The target was a DUF995 domain-containing protein from Gammaproteobacteria, possibly a single domain of it, with the sequence: MSTRCRKRPGKNSCVLVFLLLAPLAAAQPENAVRLSTAAIKQRFADVCDKAEVQDAAGTRASNAWYADGSLVNRWSNGERSGTVTGQWYAEDGMRCVVILSGLPGAEGKKRCGPVYRVGADYFSINPDGSVHGIHRLTPMDEQGSNCAD

The starting design was an 82-residue helical minibinder: MEDEDEIYRKIFDTIDEAEEALEDGDLRRFERLMERLLELAERGYASSPNFRAARRKWRSVDRRDPRKLRGILELIFGLFPI

The predicted pose of the binder on its target:
Amino acid sequence: MSTRCRKRPGKNSCVLVFLLLAPLAAAQPENAVRLSTAAIKQRFADVCDKAEVQDAAGTRASNAWYADGSLVNRWSNGERSGTVTGQWYAEDGMRCVVILSGLPGAEGKKRCGPVYRVGADYFSINPDGSVHGIHRLTPMDEQGSNCAD
Amino acid sequence: MEDEDEIYRKIFDTIDEAEEALEDGDLRRFERLMERLLELAERGYASSPNFRAARRKWRSVDRRDPRKLRGILELIFGLFPI
Repeated sequence: MSTRCRKRPGKNSCVLVFLLLAPLAAAQPENAVRLSTAAIKQRFADVCDKAEVQDAAGTRASNAWYADGSLVNRWSNGERSGTVTGQWYAEDGMRCVVILSGLPGAEGKKRCGPVYRVGADYFSINPDGSVHGIHRLTPMDEQGSNCAD
Repeated sequence: MEDEDEIYRKIFDTIDEAEEALEDGDLRRFERLMERLLELAERGYASSPNFRAARRKWRSVDRRDPRKLRGILELIFGLFPI
């Protein structure tokens, strides 16, 4: 009988239940399916990707993801715009991107994160667990010209 | 007048140093680097919603929580608009 702290008469300790329900579910839809490494590689091969980055600026991007692992990103946030080139691959249940050009000072930087699917939408995830982007994927035509649209 | 590209490079270099400070647990150095980062961003991106959001979060963040501190770095400049 060493601790009166374990009894806590008169104190309600039921608050723990609330913390498990709300905040994390709002970050990812309840019916989200996490893509495996193989599914990421298959799903992002030769696709056009219209993305809405979940930043305060409302950045939008048009991405061309090539099966050979090359990537061309064209982004805009209404004040600035640019083109980023990079390489991508799938590893350990994550989509990884290495920047080659288009963000001065960021050359060689790598970012990896899981990808989730909800219906026809795909969700890329930031290192802190929040949603980075919401992606709509369509197959490339033979020339890939539909990615510039 | 390479100011846009030079400011951008300095911002990414400062982000790298700040990430190293977080990995080292050196929160005093992280704080100095964050203040430098916000000063650099003010010079080139004062009207940016991402910069303003990061500045607001920096004022209220628990400066002992590395995950939240990293979140501010990522918000500042949309490191991956991809």

The site comprised a face of β-strands and the loops around it. The binder's first helix lay along the target loop bearing Leu103 and Pro104, its third helix met target Asp55 and Ala56, and its fourth approached target Arg111, Pro127 and Asp128. Its C-terminal tail rested on the strands, among target Trp75, Ile99 and His132. All structures and effects described here are a model's predictions, plausible but untested by experiment.

The first trial made A53G in the binder's third helix, where alanine grazed target Ala56. With this edit, the binder was expected to bind less tightly. No reliable pose emerged; glycine's flexibility may have loosened the helix.

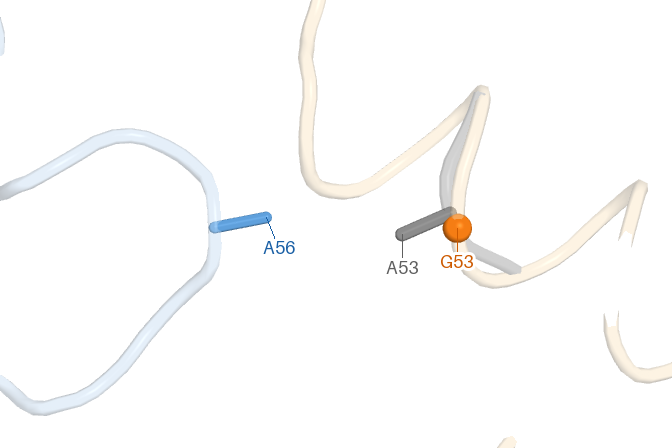
A53G near target Ala56, with the old side chain gray, the new one orange and target residues blue. These views use one predicted model apiece and draw its polar contacts as dashes; a bond that most other predictions lack is treated as absent in the text.

L79D replaced a fourth-helix leucine that only brushed target Leu103. The edit was predicted to impair binding, and the complex could not be placed with confidence. A charge may have been poorly tolerated where leucine helped the binder's own packing.

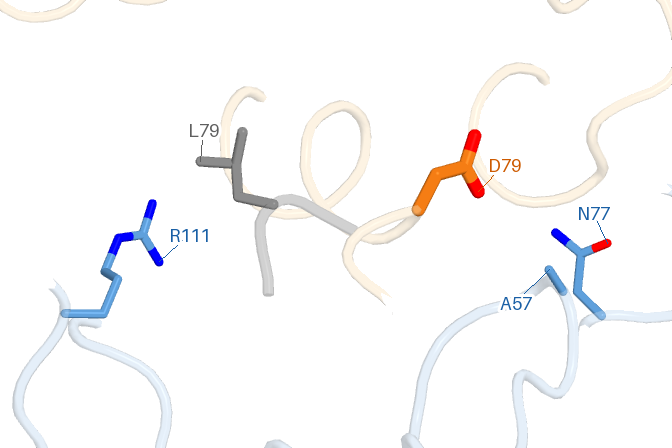
L79D with target Ala57, Asn77 and Arg111.

F80Q altered the tail, where phenylalanine lay against target Ile99 and Arg111 and its backbone hydrogen-bonded to His132. This was a predicted loss for binding, again without a dependable pose. Polar glutamine was probably a poor substitute for a ring on this largely nonpolar patch.

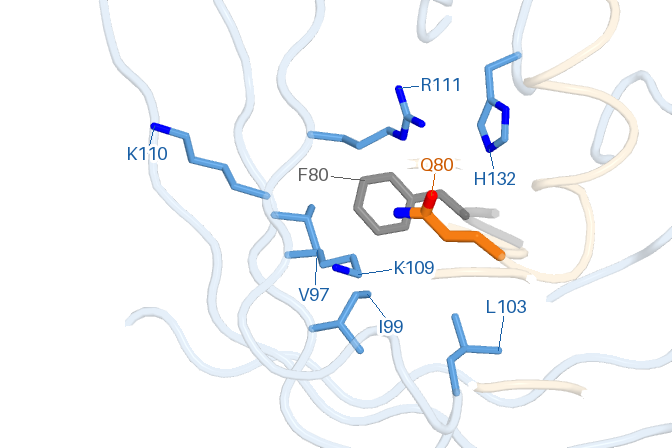
F80Q among target Ile99, Leu103, Arg111 and His132.

R9P removed a first-helix arginine that contacted target Pro104 and formed a salt bridge with Glu107. Against the current lead, still the starting design, the computed outcome was a loss. The pose became uncertain, plausibly because proline, lacking an amide hydrogen, disrupted the helix.

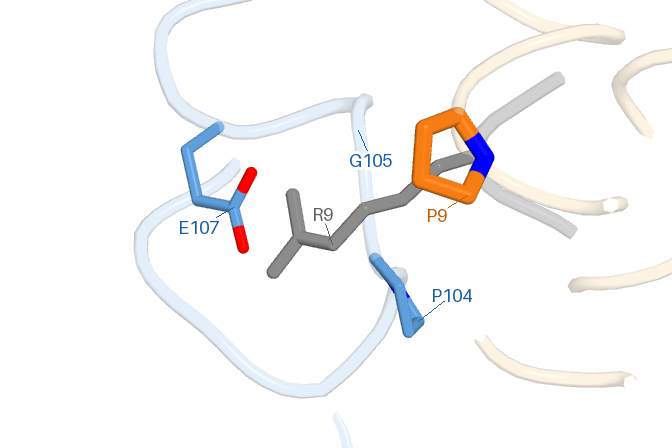
R9P beside target Pro104, Gly105 and Glu107.

F12Y/E19L changed two first-helix residues: Phe12 rested on target Leu103, Gly105, Ala106 and Lys109, while Glu19 just reached Arg111. The pair had no clear predicted effect and was not kept. The binder shifted, with Tyr12 hydrogen-bonding to the backbone of target Leu103 and Leu19 meeting Pro104. Binder Tyr8 left that loop for target Arg80, so gains and losses may have cancelled.

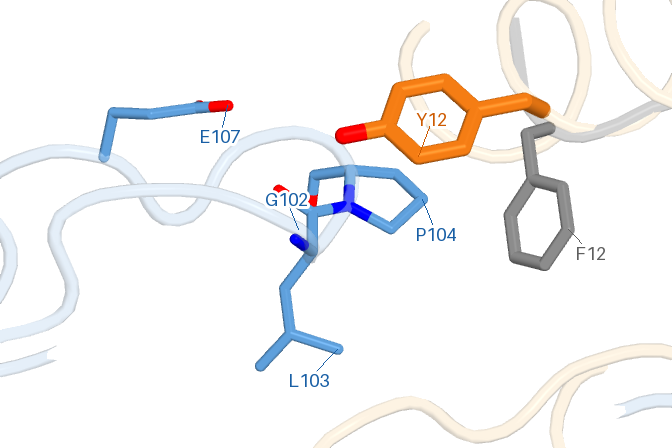
F12Y with target Gly102, Leu103, Pro104 and Glu107.

R67A shortened a fourth-helix arginine that leaned on target Asp128 and hydrogen-bonded to its backbone. The binder was expected to bind about as tightly, and the current lead stood. Alanine made no lasting contact, suggesting that the arginine's bond had contributed little.

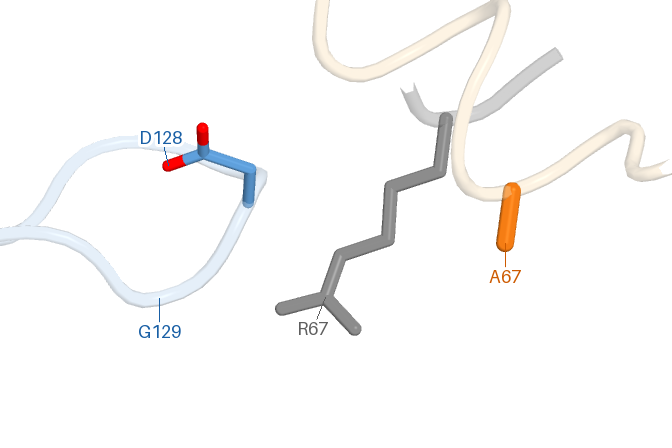
R67A near target Asp128 and Gly129.

G78W changed a fourth-helix glycine that had no persistent contact with the target. It greatly improved predicted binding and was carried forward. In a shifted pose, the tryptophan lay against target Arg111, Cys112, Gly113, Ile125, Asn126, Pro127 and His132. Binder Asn50 gained a hydrogen bond to target Asn126, and binder Leu75 reached Asp128, although the salt bridge to Glu107 was lost. The broad indole probably filled a hollow that glycine had left empty.

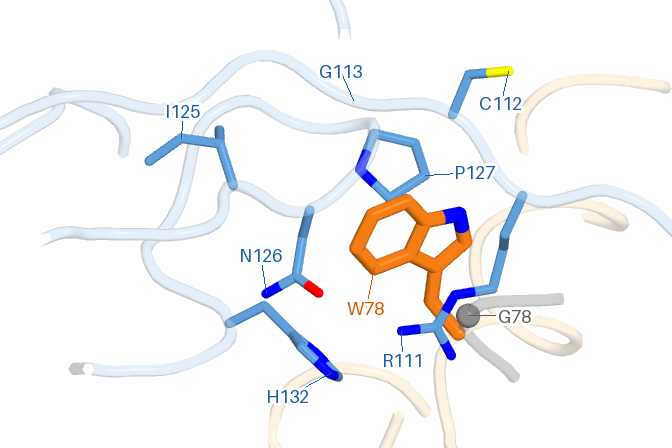
G78W among target Arg111, Cys112, Gly113, Ile125, Asn126, Pro127 and His132.

E4D shortened a first-helix glutamate that, in the current lead, formed a salt bridge with target Arg80. This was a predicted gain, and the edit was retained. Aspartate kept the bridge, while the tail gained a backbone hydrogen bond to target His132 and a contact with Val53. The shorter side chain may have seated the binder better, though the local contacts did not explain the gain.

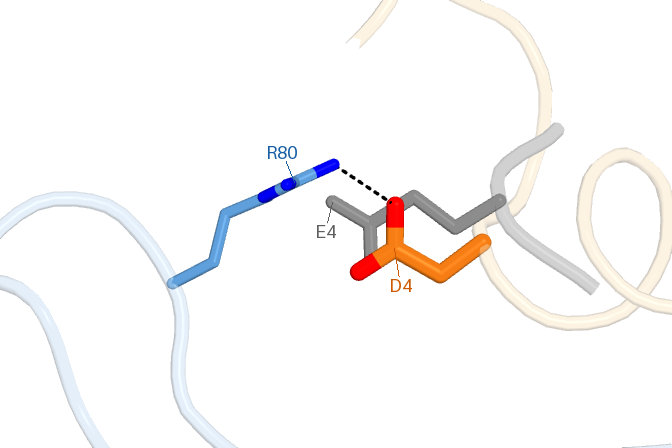
E4D opposite target Arg80.

Y45L replaced a second-helix tyrosine that by then only skimmed target Arg80. The computed outcome was a large loss. Leucine held no contact with the target; elsewhere, binder Tyr8, Phe77 and Trp78 lost touch with target Leu103, Lys110 and Ile125, respectively. The tyrosine may therefore have supported the binder's shape.

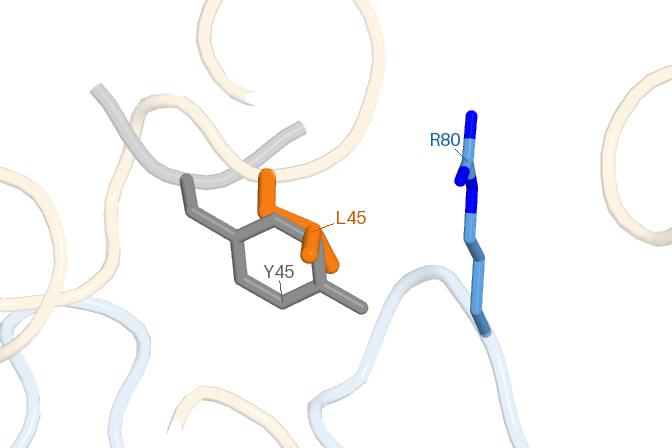
Y45L near target Arg80.

D4Q/W78E replaced both the aspartate paired with target Arg80 and the tryptophan lodged between Arg111 and Pro127. The combination was predicted to be strongly unfavorable. The pose moved, Gln4 scarcely reached target Arg80, and Glu78 only grazed Asp55 and Asn126. Losing the indole was the likelier cause, given its earlier effect, but the two edits were not separated.

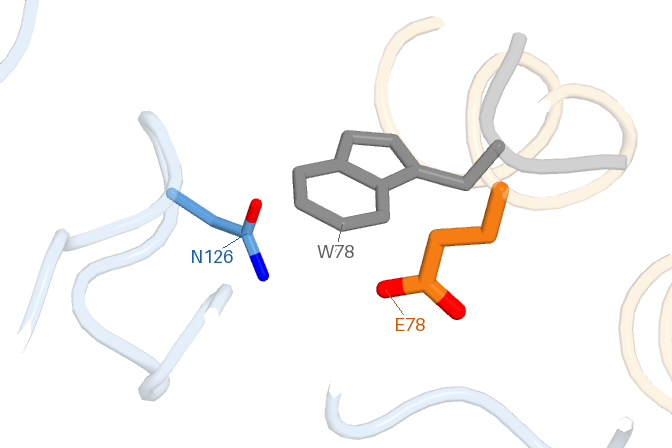
W78E near target Asn126.

S48H/G71L changed a loop serine that lightly touched target Asp55 and a fourth-helix glycine with no stable contact. With these edits, the binder was expected to bind more tightly, and both joined the current lead. Binder His48 settled against target Asp55 and binder Leu71 against Pro127, although Phe80 lost its backbone bond to target His132. Both larger side chains extended the interface, and either could have supplied the gain.

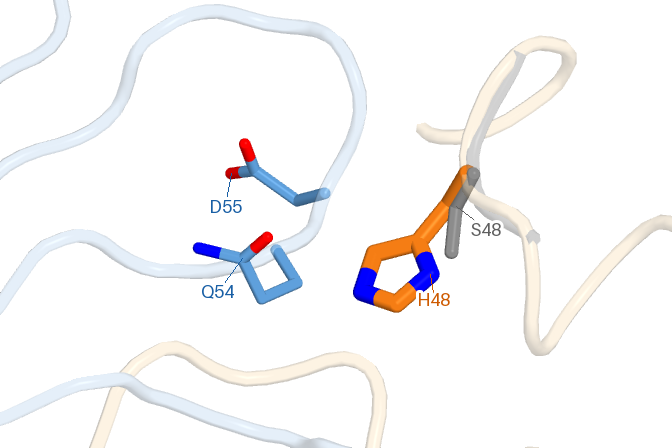
S48H beside target Gln54 and Asp55.

N50Q/A53R altered the third helix, where Asn50 hydrogen-bonded to target Asn126 and Ala53 now brushed Asp128. The pair impaired modelled binding. Gln50 nonetheless kept the hydrogen bond, and Arg53 formed a salt bridge with target Asp128 and a hydrogen bond to Ser130. Binder Trp78 lost contact with target Ile125, so the longer side chains may have bought exposed polar bonds at the expense of close packing.

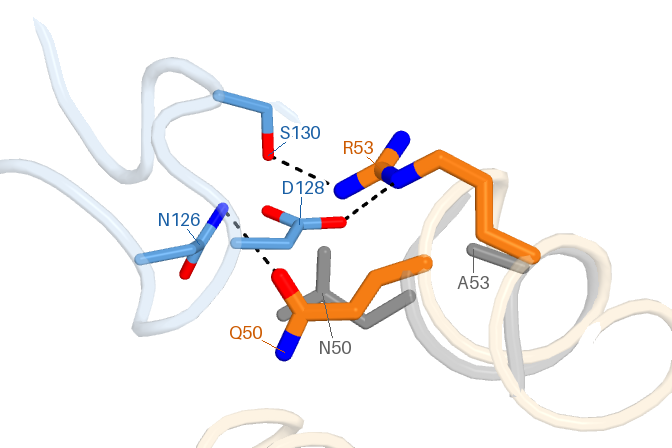
N50Q/A53R with target Asn126, Asp128 and Ser130.

I15M/F77W changed a first-helix isoleucine without regular target contact and a fourth-helix phenylalanine resting on target Ile99, Lys109, Lys110 and Arg111. The pair was predicted to be binding-neutral and was set aside. Met15 likewise stayed clear of the target. Trp77 kept the ring's contacts and added hydrogen bonds to target Lys110 and Arg111, but binder Ile82 lost Ile99, perhaps offsetting them.

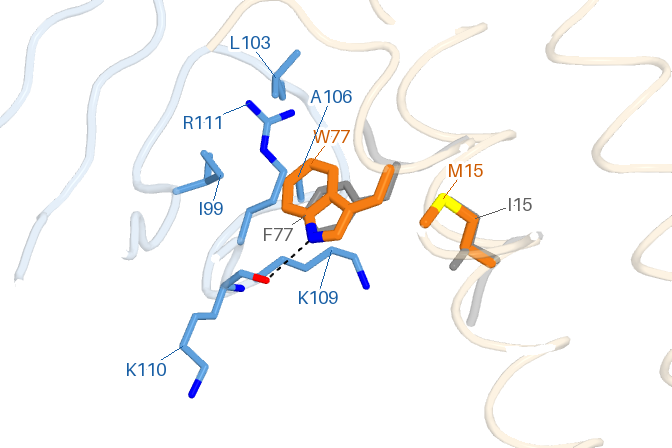
I15M/F77W with target Ile99, Lys109, Lys110 and Arg111.

Y8F/P81R replaced a first-helix tyrosine lying on target Leu103 and Pro104, and a tail proline that contacted Val53, Thr59 and Trp75 and bonded through its backbone to Asn73. Relative to the current lead, the predicted result was a large loss. Phe8 preserved the tyrosine's contacts, whereas Arg81 lost target Val53 and Asn73 and brought its positive charge close to target Arg80. Binder Ile82 also left target Ile99 and Leu103. Repulsion and a loosened tail were plausible causes, although neither edit was tried alone.

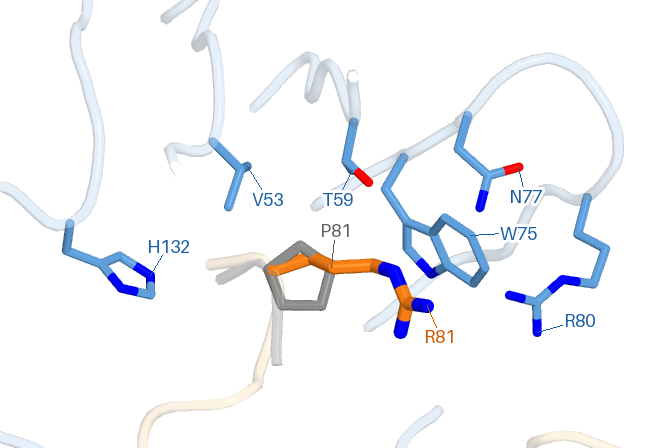
P81R among target Val53, Thr59, Trp75 and Arg80.

R9T/L71F changed binder Arg9, which touched target Pro104 and shared a backbone hydrogen bond with it, and binder Leu71, which covered Pro127. No appreciable effect was predicted, and neither edit was adopted. Thr9 kept the backbone bond but lost the packing, while Phe71 reached both target Pro127 and Asp128. Either both positions were tolerant or the changes balanced.

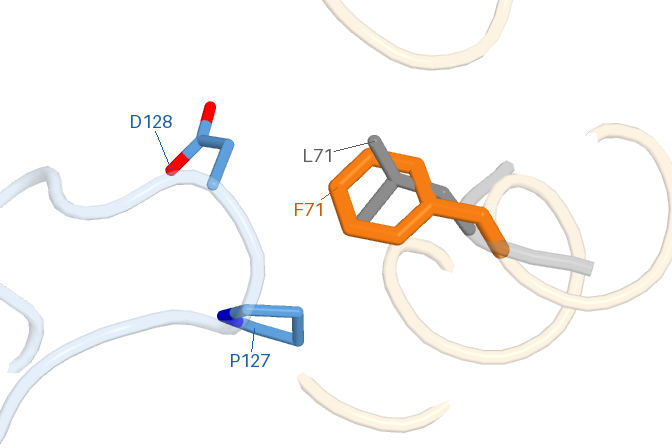
L71F against target Pro127 and Asp128.

L75K replaced the fourth-helix leucine lying against target Asp128. With lysine, the binder was expected to bind far less tightly. A salt bridge to Asp128 did form, but binder Trp78 lost target Ile125 and binder Ile82 lost Leu103. The ion pair probably could not repay the cost of desolvating lysine and disturbing the nonpolar packing nearby.

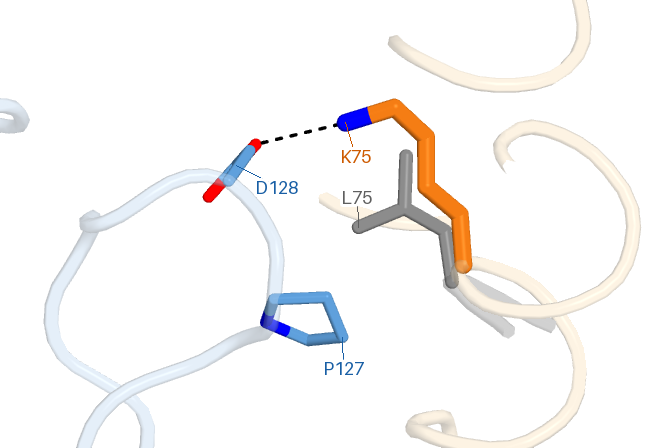
L75K beside target Pro127 and Asp128.

F77W, made alone, again replaced the ring on target Ile99 and Lys109 through Arg111. Predicted binding was essentially unchanged, and the edit was not retained. Tryptophan once more hydrogen-bonded to the backbone of target Lys110, and through its own backbone to Arg111, while binder Ile82 lost Ile99. Either aromatic ring appeared to serve.

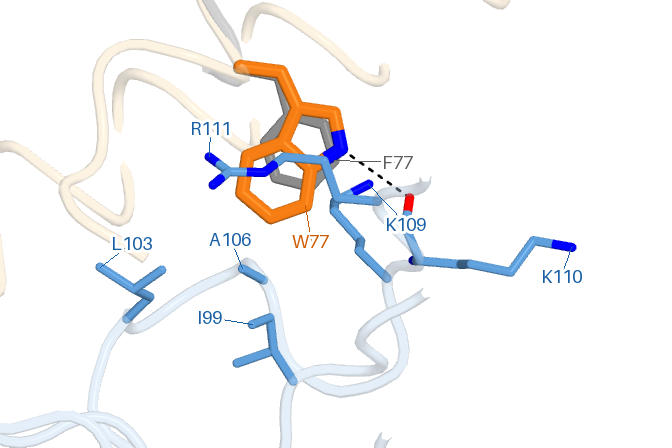
F77W with target Ile99, Lys109, Lys110 and Arg111.

The best design overall carried E4D/S48H/G71L/G78W. It was predicted to bind far better than the starting design, with a confidently modelled interface, and its sequence was: MEDDDEIYRKIFDTIDEAEEALEDGDLRRFERLMERLLELAERGYASHPNFRAARRKWRSVDRRDPRKLRLILELIFWLFPI

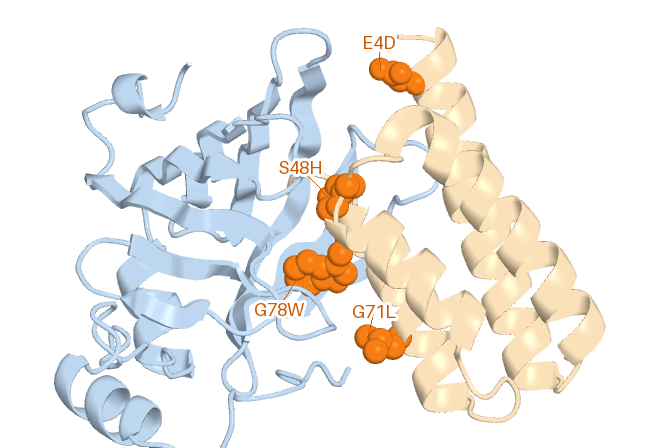
The final complex, with the target pale blue, the binder pale orange and the side chains that differ from the start as orange spheres.

For this target, the predictions favored above all a tryptophan at binder position 78, set among target Arg111, Ile125, Pro127 and His132. Around it they favored leucine at 75, phenylalanine or tryptophan at 77, and a nonpolar tail of Phe80, Pro81 and Ile82 whose backbone bonded to the target's strands. Binder Tyr8 and Phe12 covered the target's Leu103 loop, Asp16 paired with target Lys109, and Asn50 bonded to target Asn126. Aspartate was preferred to glutamate at binder position 4, and His48 and Leu71 were favored as a pair.

The predictions disfavored proline at binder position 9, glycine at 53, leucine in place of Tyr45, and charged or polar replacements at 75, 79 and 80. Variants carrying glutamate at 78 or arginine at 81 also fared poorly. Neither new salt bridge to target Asp128 came with better predicted binding, which suggested that this site rewarded close nonpolar packing more than added charge pairs.